Client: The target is a PqqD family protein from Ignavibacteria, perhaps only one domain of it. The binder is a nanobody, a single antibody domain whose three variable loops, CDR1 to CDR3, usually do the gripping. Residues are numbered straight along each chain.

Target sequence: MNRLNKLAVNSEGFIFDPTTGDSYTVNPTGLFIINSLREGKEIDQIAEELSKEFEETPEEISSDISDFITHLNTYNIY

Starting binder sequence: QVQLVESGGGLVQPGRSLRLSCAASGYISSSSILAWYRQAPGKQRELVASIIHSYLMIYADSVKGRFTISRDNGKNTVYLQMNSLKPEDTAVYYCNVDDSDYWGQGTQVTVSS

Computed backbone of the complex, before any changes:
Amino acid sequence: MNRLNKLAVNSEGFIFDPTTGDSYTVNPTGLFIINSLREGKEIDQIAEELSKEFEETPEEISSDISDFITHLNTYNIY
Amino acid sequence: QVQLVESGGGLVQPGRSLRLSCAASGYISSSSILAWYRQAPGKQRELVASIIHSYLMIYADSVKGRFTISRDNGKNTVYLQMNSLKPEDTAVYYCNVDDSDYWGQGTQVTVSS
Repeated sequence: MNRLNKLAVNSEGFIFDPTTGDSYTVNPTGLFIINSLREGKEIDQIAEELSKEFEETPEEISSDISDFITHLNTYNIY
Repeated sequence: QVQLVESGGGLVQPGRSLRLSCAASGYISSSSILAWYRQAPGKQRELVASIIHSYLMIYADSVKGRFTISRDNGKNTVYLQMNSLKPEDTAVYYCNVDDSDYWGQGTQVTVSS
């Protein structure tokens, strides 16, 4: 259920949804998460990749990504 | 109950800048959704900007490129930097956490020549 493929995303973190006309901005971590999800990566895989750059464990990062996705769904982005 | 105190409003001329602050009295999770709303006389309260989980920012079309929402890392304060202010930005500005029903008194922003 990867609804993020509808979005136009640039390398600066600007995101445009052509179906609603809404736009969003993400920071570099958010951009990585969004692009990884659009590529079909699993949350655990994304968390493992991010754990190489952060002090947090992959399990902590996975939980954070899951919460982020829940919030995106609330705003009809996901 | 989290109480929210907005500050930083004032009377300014068009083209000037203001920075609004919102201090919360209680704990706000890093995963919270923080937002600024505004309400002009005779109008409904509208979303101005939101920051979701510290990764994603949403802005109303009327303020894109002029306003910037931010928060302190792990702290209970959210900010709204308002540049290039226009008379149409005149309103009482409110902050909100997690789309709750709790609203502070707000801070008045008046942009008039």

Which part of the target is at stake?

Consultant: A patch built from a strand (S23, Y24, T25, V26), the loop residue N27, and helix residues including T29, G30, I33, D64, D67, F68, H71, L72 and Y75. It mixes greasy and aromatic surface with acidic side chains. Nobody has measured binding here: the structures and the effects of each swap are all a prediction model's output. For the starting design, the model gives no placement reliable enough to read contacts from.

Client: Start with CDR2, then. What consequence does H53->Y have for predicted binding?

Consultant: H53 has no dependable contacts to list at this stage. Predicted binding becomes weaker, so H53 stays. Y53 has no trustworthy placement either, so the contacts can't say why.

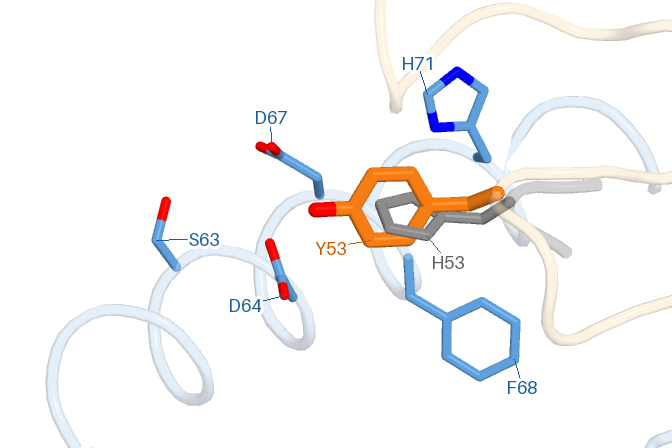
Close-up of H53->Y, with the old side chain in gray, the new one in orange and target residues S63, D64, D67, F68 and H71 in blue. Dashes in these pictures mark polar contacts in a single prediction; only those that persist from model to model count as bonds in the text.

Client: Same loop, L56->R. Is predicted binding diminished in this variant?

Consultant: L56 is also without a readable contact. Yes, diminished, and L56 is kept. R56 has no reliable placement, so any reason is tentative, but trading a greasy side chain for a charged one may cost the loop some affinity for oily surface.

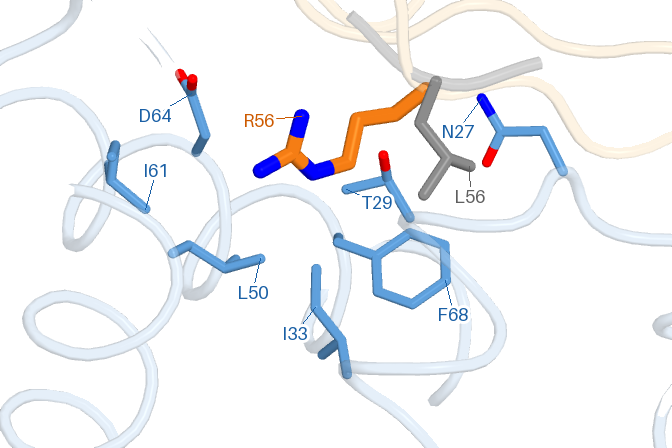
Close-up of L56->R, the old binder laid onto the new pose, with target residues N27, T29, I33, L50, I61, D64 and F68.

Client: Now a double swap in CDR2, Y55->F with Y59->D. How would binding be expected to shift?

Consultant: Neither tyrosine has a contact that can be trusted yet. Binding would probably not shift, and the best design so far stays as it was. The new residues are just as poorly placed, so the two swaps could be neutral or could offset each other.

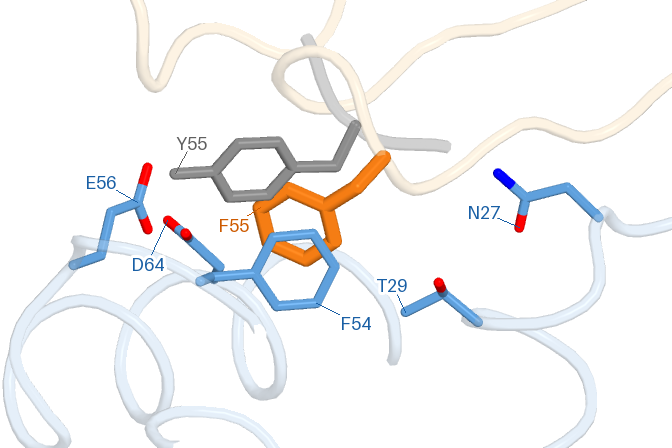
Close-up of Y55->F, the old binder laid onto the new pose, with target residues N27, T29, F54, E56 and D64.

Client: L56->K together with I58->P. Could that pair give the binder a tighter predicted hold?

Consultant: Both old residues are greasy, and neither has a dependable contact. No, a looser hold is predicted, and neither swap is carried forward. No reliable contacts appear afterwards. A charge at 56 again coincides with a loss, as with R56, but P58 came along and may share the blame.

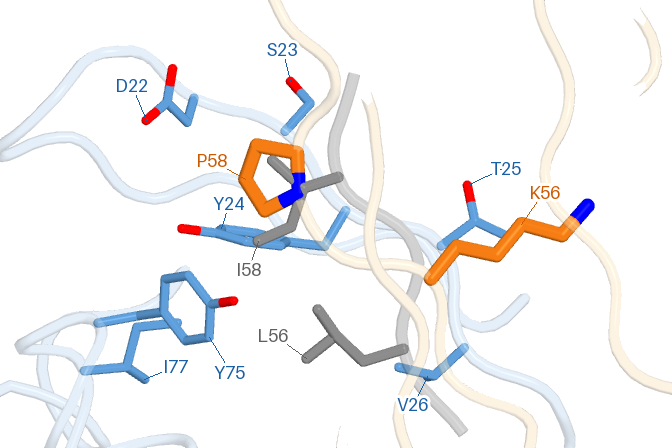
Close-up of L56->K and I58->P, with target residues D22, S23, Y24, T25, V26, Y75 and I77.

Client: Y59->P, by itself. Which describes it better: a stronger predicted binder than the best design so far, or a weaker one?

Consultant: Y59 still has no readable contact. Neither; the two are predicted to bind equivalently, and Y59 remains. P59 gains no dependable contact, which fits Y59->D making little difference in its pair.

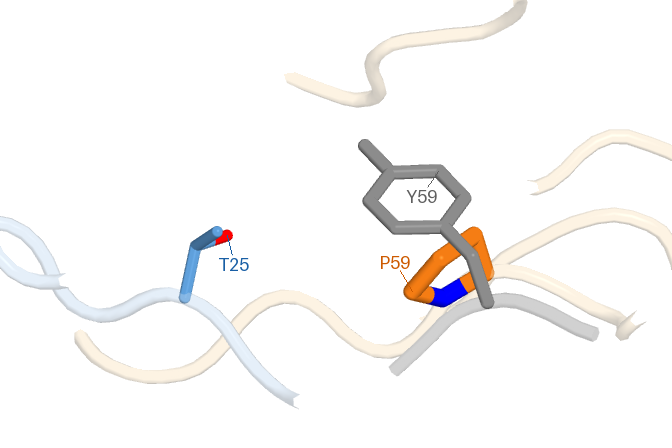
Close-up of Y59->P, with target residue T25.

Client: I58->Y in CDR2 with D99->P in CDR3. Is this variant predicted to bind more tightly than the best design so far?

Consultant: Neither old residue has a contact to rely on. No, predicted binding is essentially unchanged, and both originals stay. With the new pair's placement equally uncertain, the contacts offer no explanation.

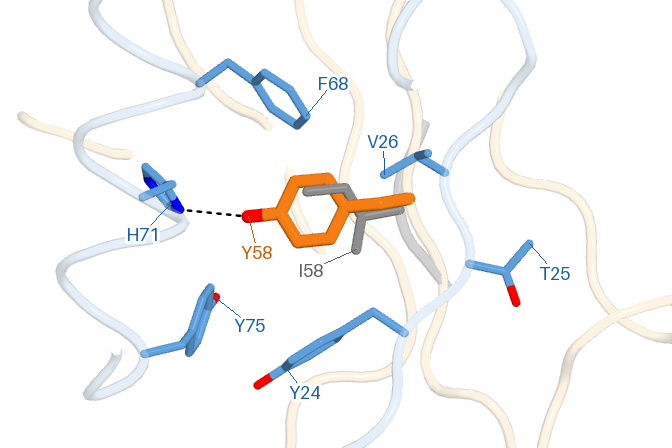
Close-up of I58->Y, the old binder laid onto the new pose, with target residues Y24, T25, V26, F68, H71 and Y75.

Client: Over to CDR1. What consequence does S31->A have for predicted binding?

Consultant: S31 starts with no dependable contact. Predicted binding becomes stronger, and A31 is carried forward. Contacts elsewhere can now be read, yet A31 itself has no lasting touch on the target, so its contacts don't explain the gain.

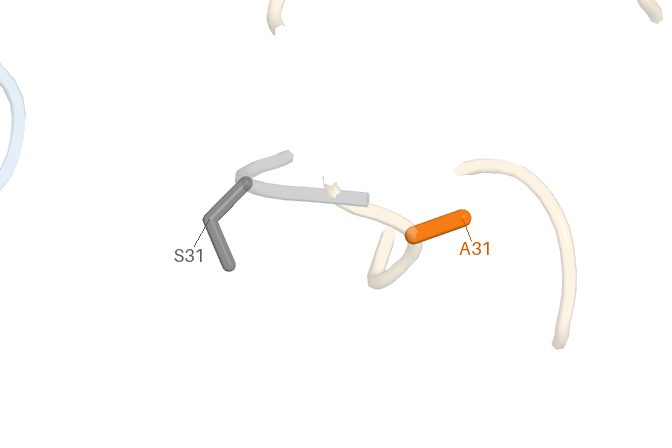
Close-up of S31->A, the old binder laid onto the new pose, with no target residue close enough to be drawn.

Client: With A31 in place, take I33->M in CDR1 and Y55->N in CDR2. Is predicted binding diminished?

Consultant: I33 lies against H71 and Y75. Y55 pairs backbone to backbone with N27, rests against T29, G30, I33, D64 and F68, and hydrogen-bonds to D64. No, it is undiminished, but no better either, so the swaps are dropped. The pose shifts. M33 keeps only H71, while N55 makes backbone hydrogen bonds to N27 and T29 and touches F54. Binder residues Y37 and L47 pick up Y75, but S32, I52 and H53 each lose a contact. Gains and losses may roughly cancel.

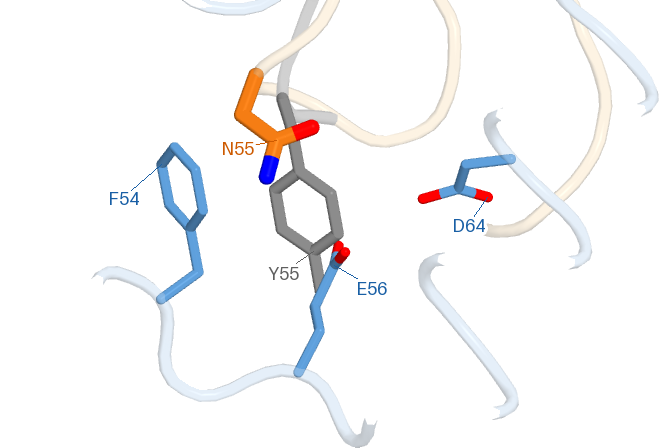
Close-up of Y55->N, the old binder laid onto the new pose, with target residues F54, E56 and D64.

Client: H53->Q with L56->M. How would predicted binding shift if the binder took on both?

Consultant: H53 hydrogen-bonds to D64 and D67 and sits against D67 and F68. L56 nestles among Y24, V26, F68 and I77. Binding would probably strengthen, and both swaps are carried forward. Q53's side chain hydrogen-bonds to the backbone of D64, and M56 adds L72 and Y75 to L56's neighbors, though S32 loses a hydrogen bond to D67. Methionine's length and greasiness may suit this pocket, but the two swaps can't be credited separately.

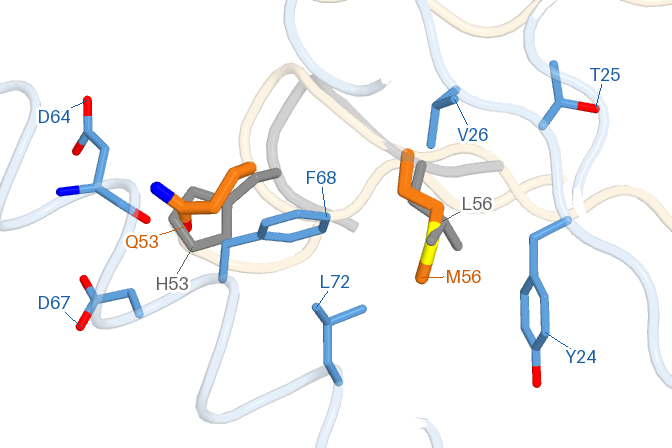
Close-up of L56->M and H53->Q, with target residues Y24, T25, V26, D64, D67, F68 and L72.

Client: S32->R in CDR1 and I52->Y in CDR2. Could they give a tighter predicted hold?

Consultant: S32 touches H71; I52 lies against F68, H71 and Y75. No, a looser hold is predicted, and neither swap is kept. R32 does form salt bridges with D64 and D67, and Y52 hydrogen-bonds to H71, but Y52 loses Y75 and the whole pose differs. Two bulkier side chains may not fit the earlier arrangement, so attractive charge alone isn't enough here.

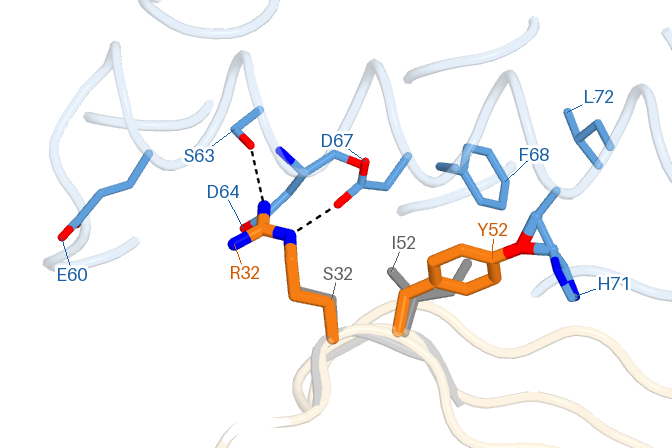
Close-up of I52->Y and S32->R, the old binder laid onto the new pose, with target residues E60, S63, D64, D67, F68, H71 and L72.

Client: Y55->F, this time alone. A stronger predicted binder than the best design so far, or a weaker one?

Consultant: Y55 pairs backbone to backbone with N27 and rests against T29, G30, I33, D64 and F68. A weaker one, by prediction, so Y55 stays. F55 shows exactly the same contacts, so they don't explain the loss. The swap removes only a hydroxyl.

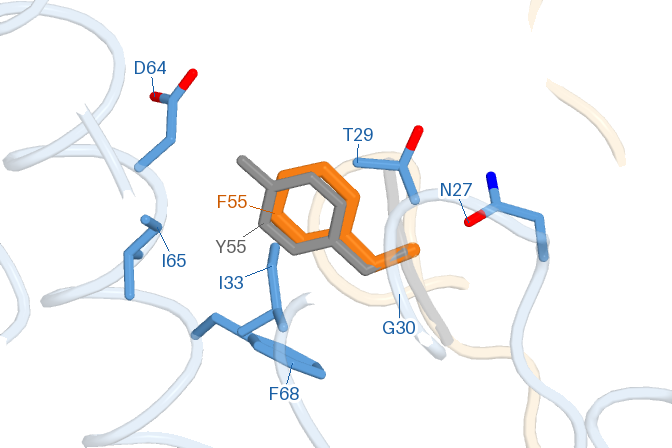
Close-up of Y55->F, with target residues N27, T29, G30, I33, D64, I65 and F68.

Client: S54->Y beside Y55->N. Is that variant predicted to bind more tightly?

Consultant: S54 makes a backbone hydrogen bond to N27, next to Y55's contacts just described. No; predicted binding is weaker, and both originals stay. The pose differs: Y54 only grazes E56, while N55 keeps a backbone hydrogen bond to N27, touches F54 and hydrogen-bonds to E56. Losing the aromatic ring at 55 may hurt, but Y54 could be equally responsible.

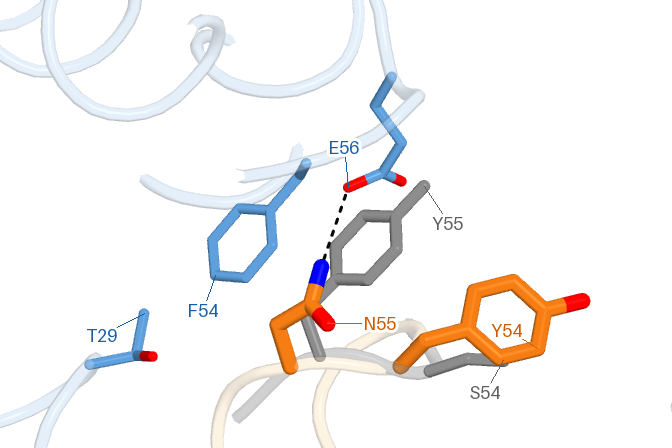
Close-up of Y55->N and S54->Y, the old binder laid onto the new pose, with target residues T29, F54 and E56.

Client: Two neighboring methionines next, M56->S and M57->T. What consequence for predicted binding?

Consultant: M56 sits among Y24, V26, F68, L72, Y75 and I77. M57 pairs backbone to backbone with T25 and covers T25 and V26. Predicted binding becomes far weaker, and both methionines stay. S56 is left with a side-chain hydrogen bond to the backbone of G30, T57's backbone bonds with N27 instead, and the pose differs. Small, more polar side chains probably can't replace that much greasy contact, though the pair doesn't show which loss matters more.

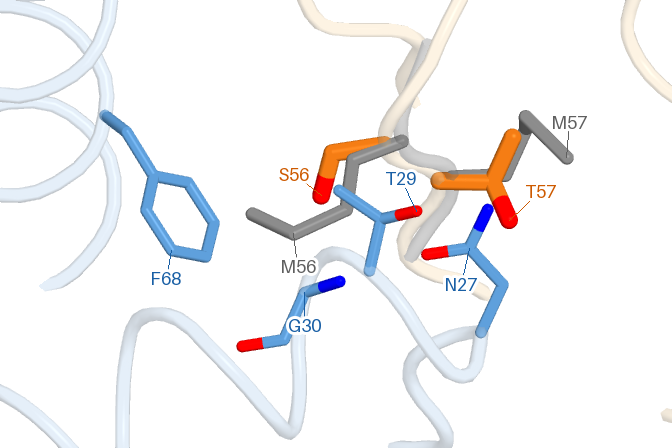
Close-up of M56->S and M57->T, the old binder laid onto the new pose, with target residues N27, T29, G30 and F68.

Client: S30->R in CDR1, with Y55->F again. Is predicted binding diminished?

Consultant: S30 has no lasting contact; Y55 has its N27 pairing and its helix neighbors. No; it is greatly enhanced, and both swaps are carried forward. R30 forms a salt bridge with D64, F55 keeps all of Y55's contacts, and A31 now touches D67 and makes a backbone hydrogen bond to H71. Since F55 alone was predicted to weaken binding, the likely source is R30's positive charge meeting the acidic D64, or R30 and F55 acting together. R30 has not been tried alone.

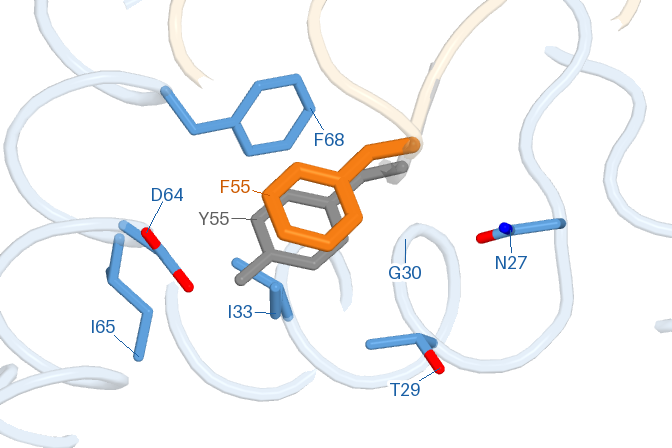
Close-up of Y55->F, with target residues N27, T29, G30, I33, D64, I65 and F68.

Client: Back to CDR3 for D99->E. How would predicted binding shift?

Consultant: D99 has no lasting contact with the target. It would probably not shift, so D99 stays. E99 doesn't reach the target either, and it keeps the same charge. R30 gains a salt bridge with E56 but loses its packing against D64, with no predicted net benefit.

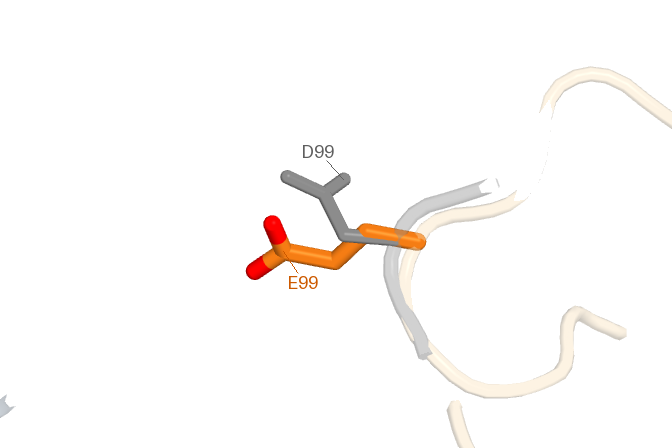
Close-up of D99->E, with no target residue close enough to be drawn.

Client: F55->P and I58->F, both in CDR2. Could they tighten the predicted hold?

Consultant: F55 pairs with N27's backbone and lies against T29, G30, I33, D64 and F68; I58 lies against Y24 and Y75. No, a much looser hold is predicted, and both swaps are rejected. The model no longer places either residue reliably. Proline is rigid and lacks an aromatic ring, so it may be a poor stand-in at 55, but F58's share is unknown.

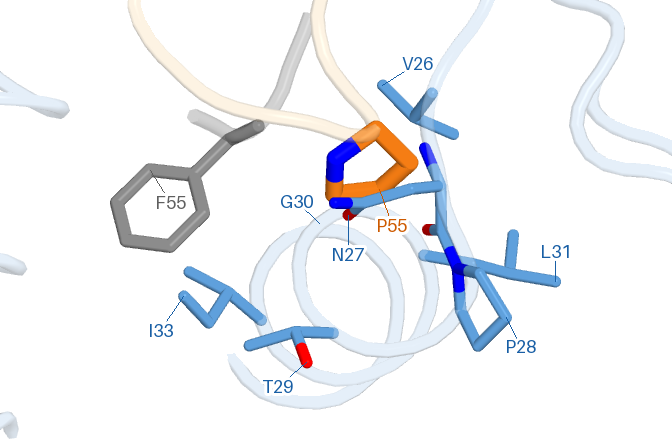
Close-up of F55->P, the variant laid onto the earlier design's pose, with target residues V26, N27, P28, T29, G30, L31 and I33.

Client: I52->L with M57->T. A stronger predicted binder or a weaker one?

Consultant: I52 touches F68, H71 and Y75; M57 pairs with T25's backbone and covers T25 and V26. A much weaker one, by prediction, and neither is kept. L52 loses F68. T57 keeps the backbone pairing but loses its packing, while K64 gains a hydrogen bond to S23. Reduced greasy contact is the likely reason, shared between the two swaps in unknown proportion.

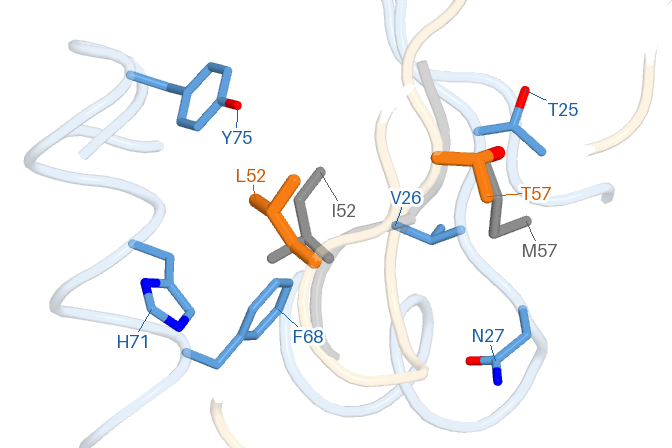
Close-up of I52->L and M57->T, with target residues T25, V26, N27, F68, H71 and Y75.

Client: So which design finishes as the overall best?

Consultant: The one carrying S30->R, S31->A, H53->Q, Y55->F and L56->M. It is predicted to bind far better than the start, in a pose the model now places with confidence.

Final binder sequence: QVQLVESGGGLVQPGRSLRLSCAASGYISRASILAWYRQAPGKQRELVASIIQSFMMIYADSVKGRFTISRDNGKNTVYLQMNSLKPEDTAVYYCNVDDSDYWGQGTQVTVSS

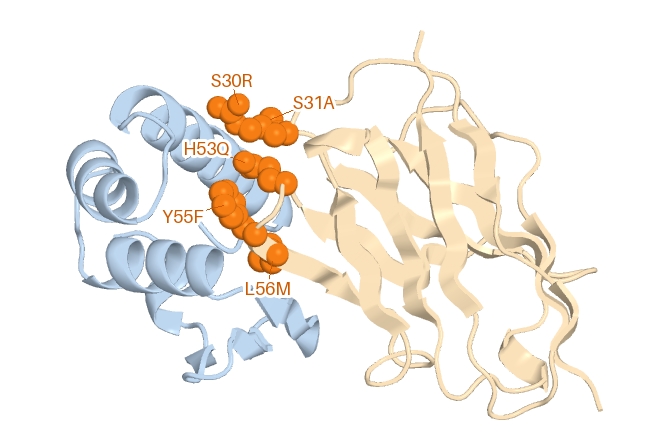
The whole final complex, with the target in pale blue, the binder in pale orange and the side chains that differ from the start as orange spheres.

Client: What does this target want from a binder?

Consultant: The predictions favor a CDR2 that brings greasy side chains to the strand and helix, helped by a positive charge from CDR1. Position 56 is the clearest: it wants a long, uncharged, greasy residue. Methionine arrived in a winning pair, arginine alone was worse, and lysine and serine each sat in losing pairs. M57 and I52 also look worth keeping, for their contacts with T25 and V26 and with F68, H71 and Y75, though their replacements were never tested alone.

At 55, an aromatic ring looks useful beside the helix, with the backbone pairing to N27. Phenylalanine depends on context: worse alone, yet part of the best design alongside R30. Asparagine was neutral in one pair and worse in another, and proline was in a pair that failed badly. At 53, glutamine sits well against D64 and F68, while tyrosine was predicted to be worse.

In CDR1, arginine at 30 suits acidic D64, and alanine at 31 helps for reasons the contacts don't settle. Arginine at 32, paired with Y52, did not help, so where the charge sits seems to matter. Positions 59 and 99 show little sensitivity, though 59 was tried only before the pose was dependable.

What to avoid, then, is charge at 56, small polar residues in place of the two methionines, and, more tentatively, proline at 55 or added bulk at 52 and 54.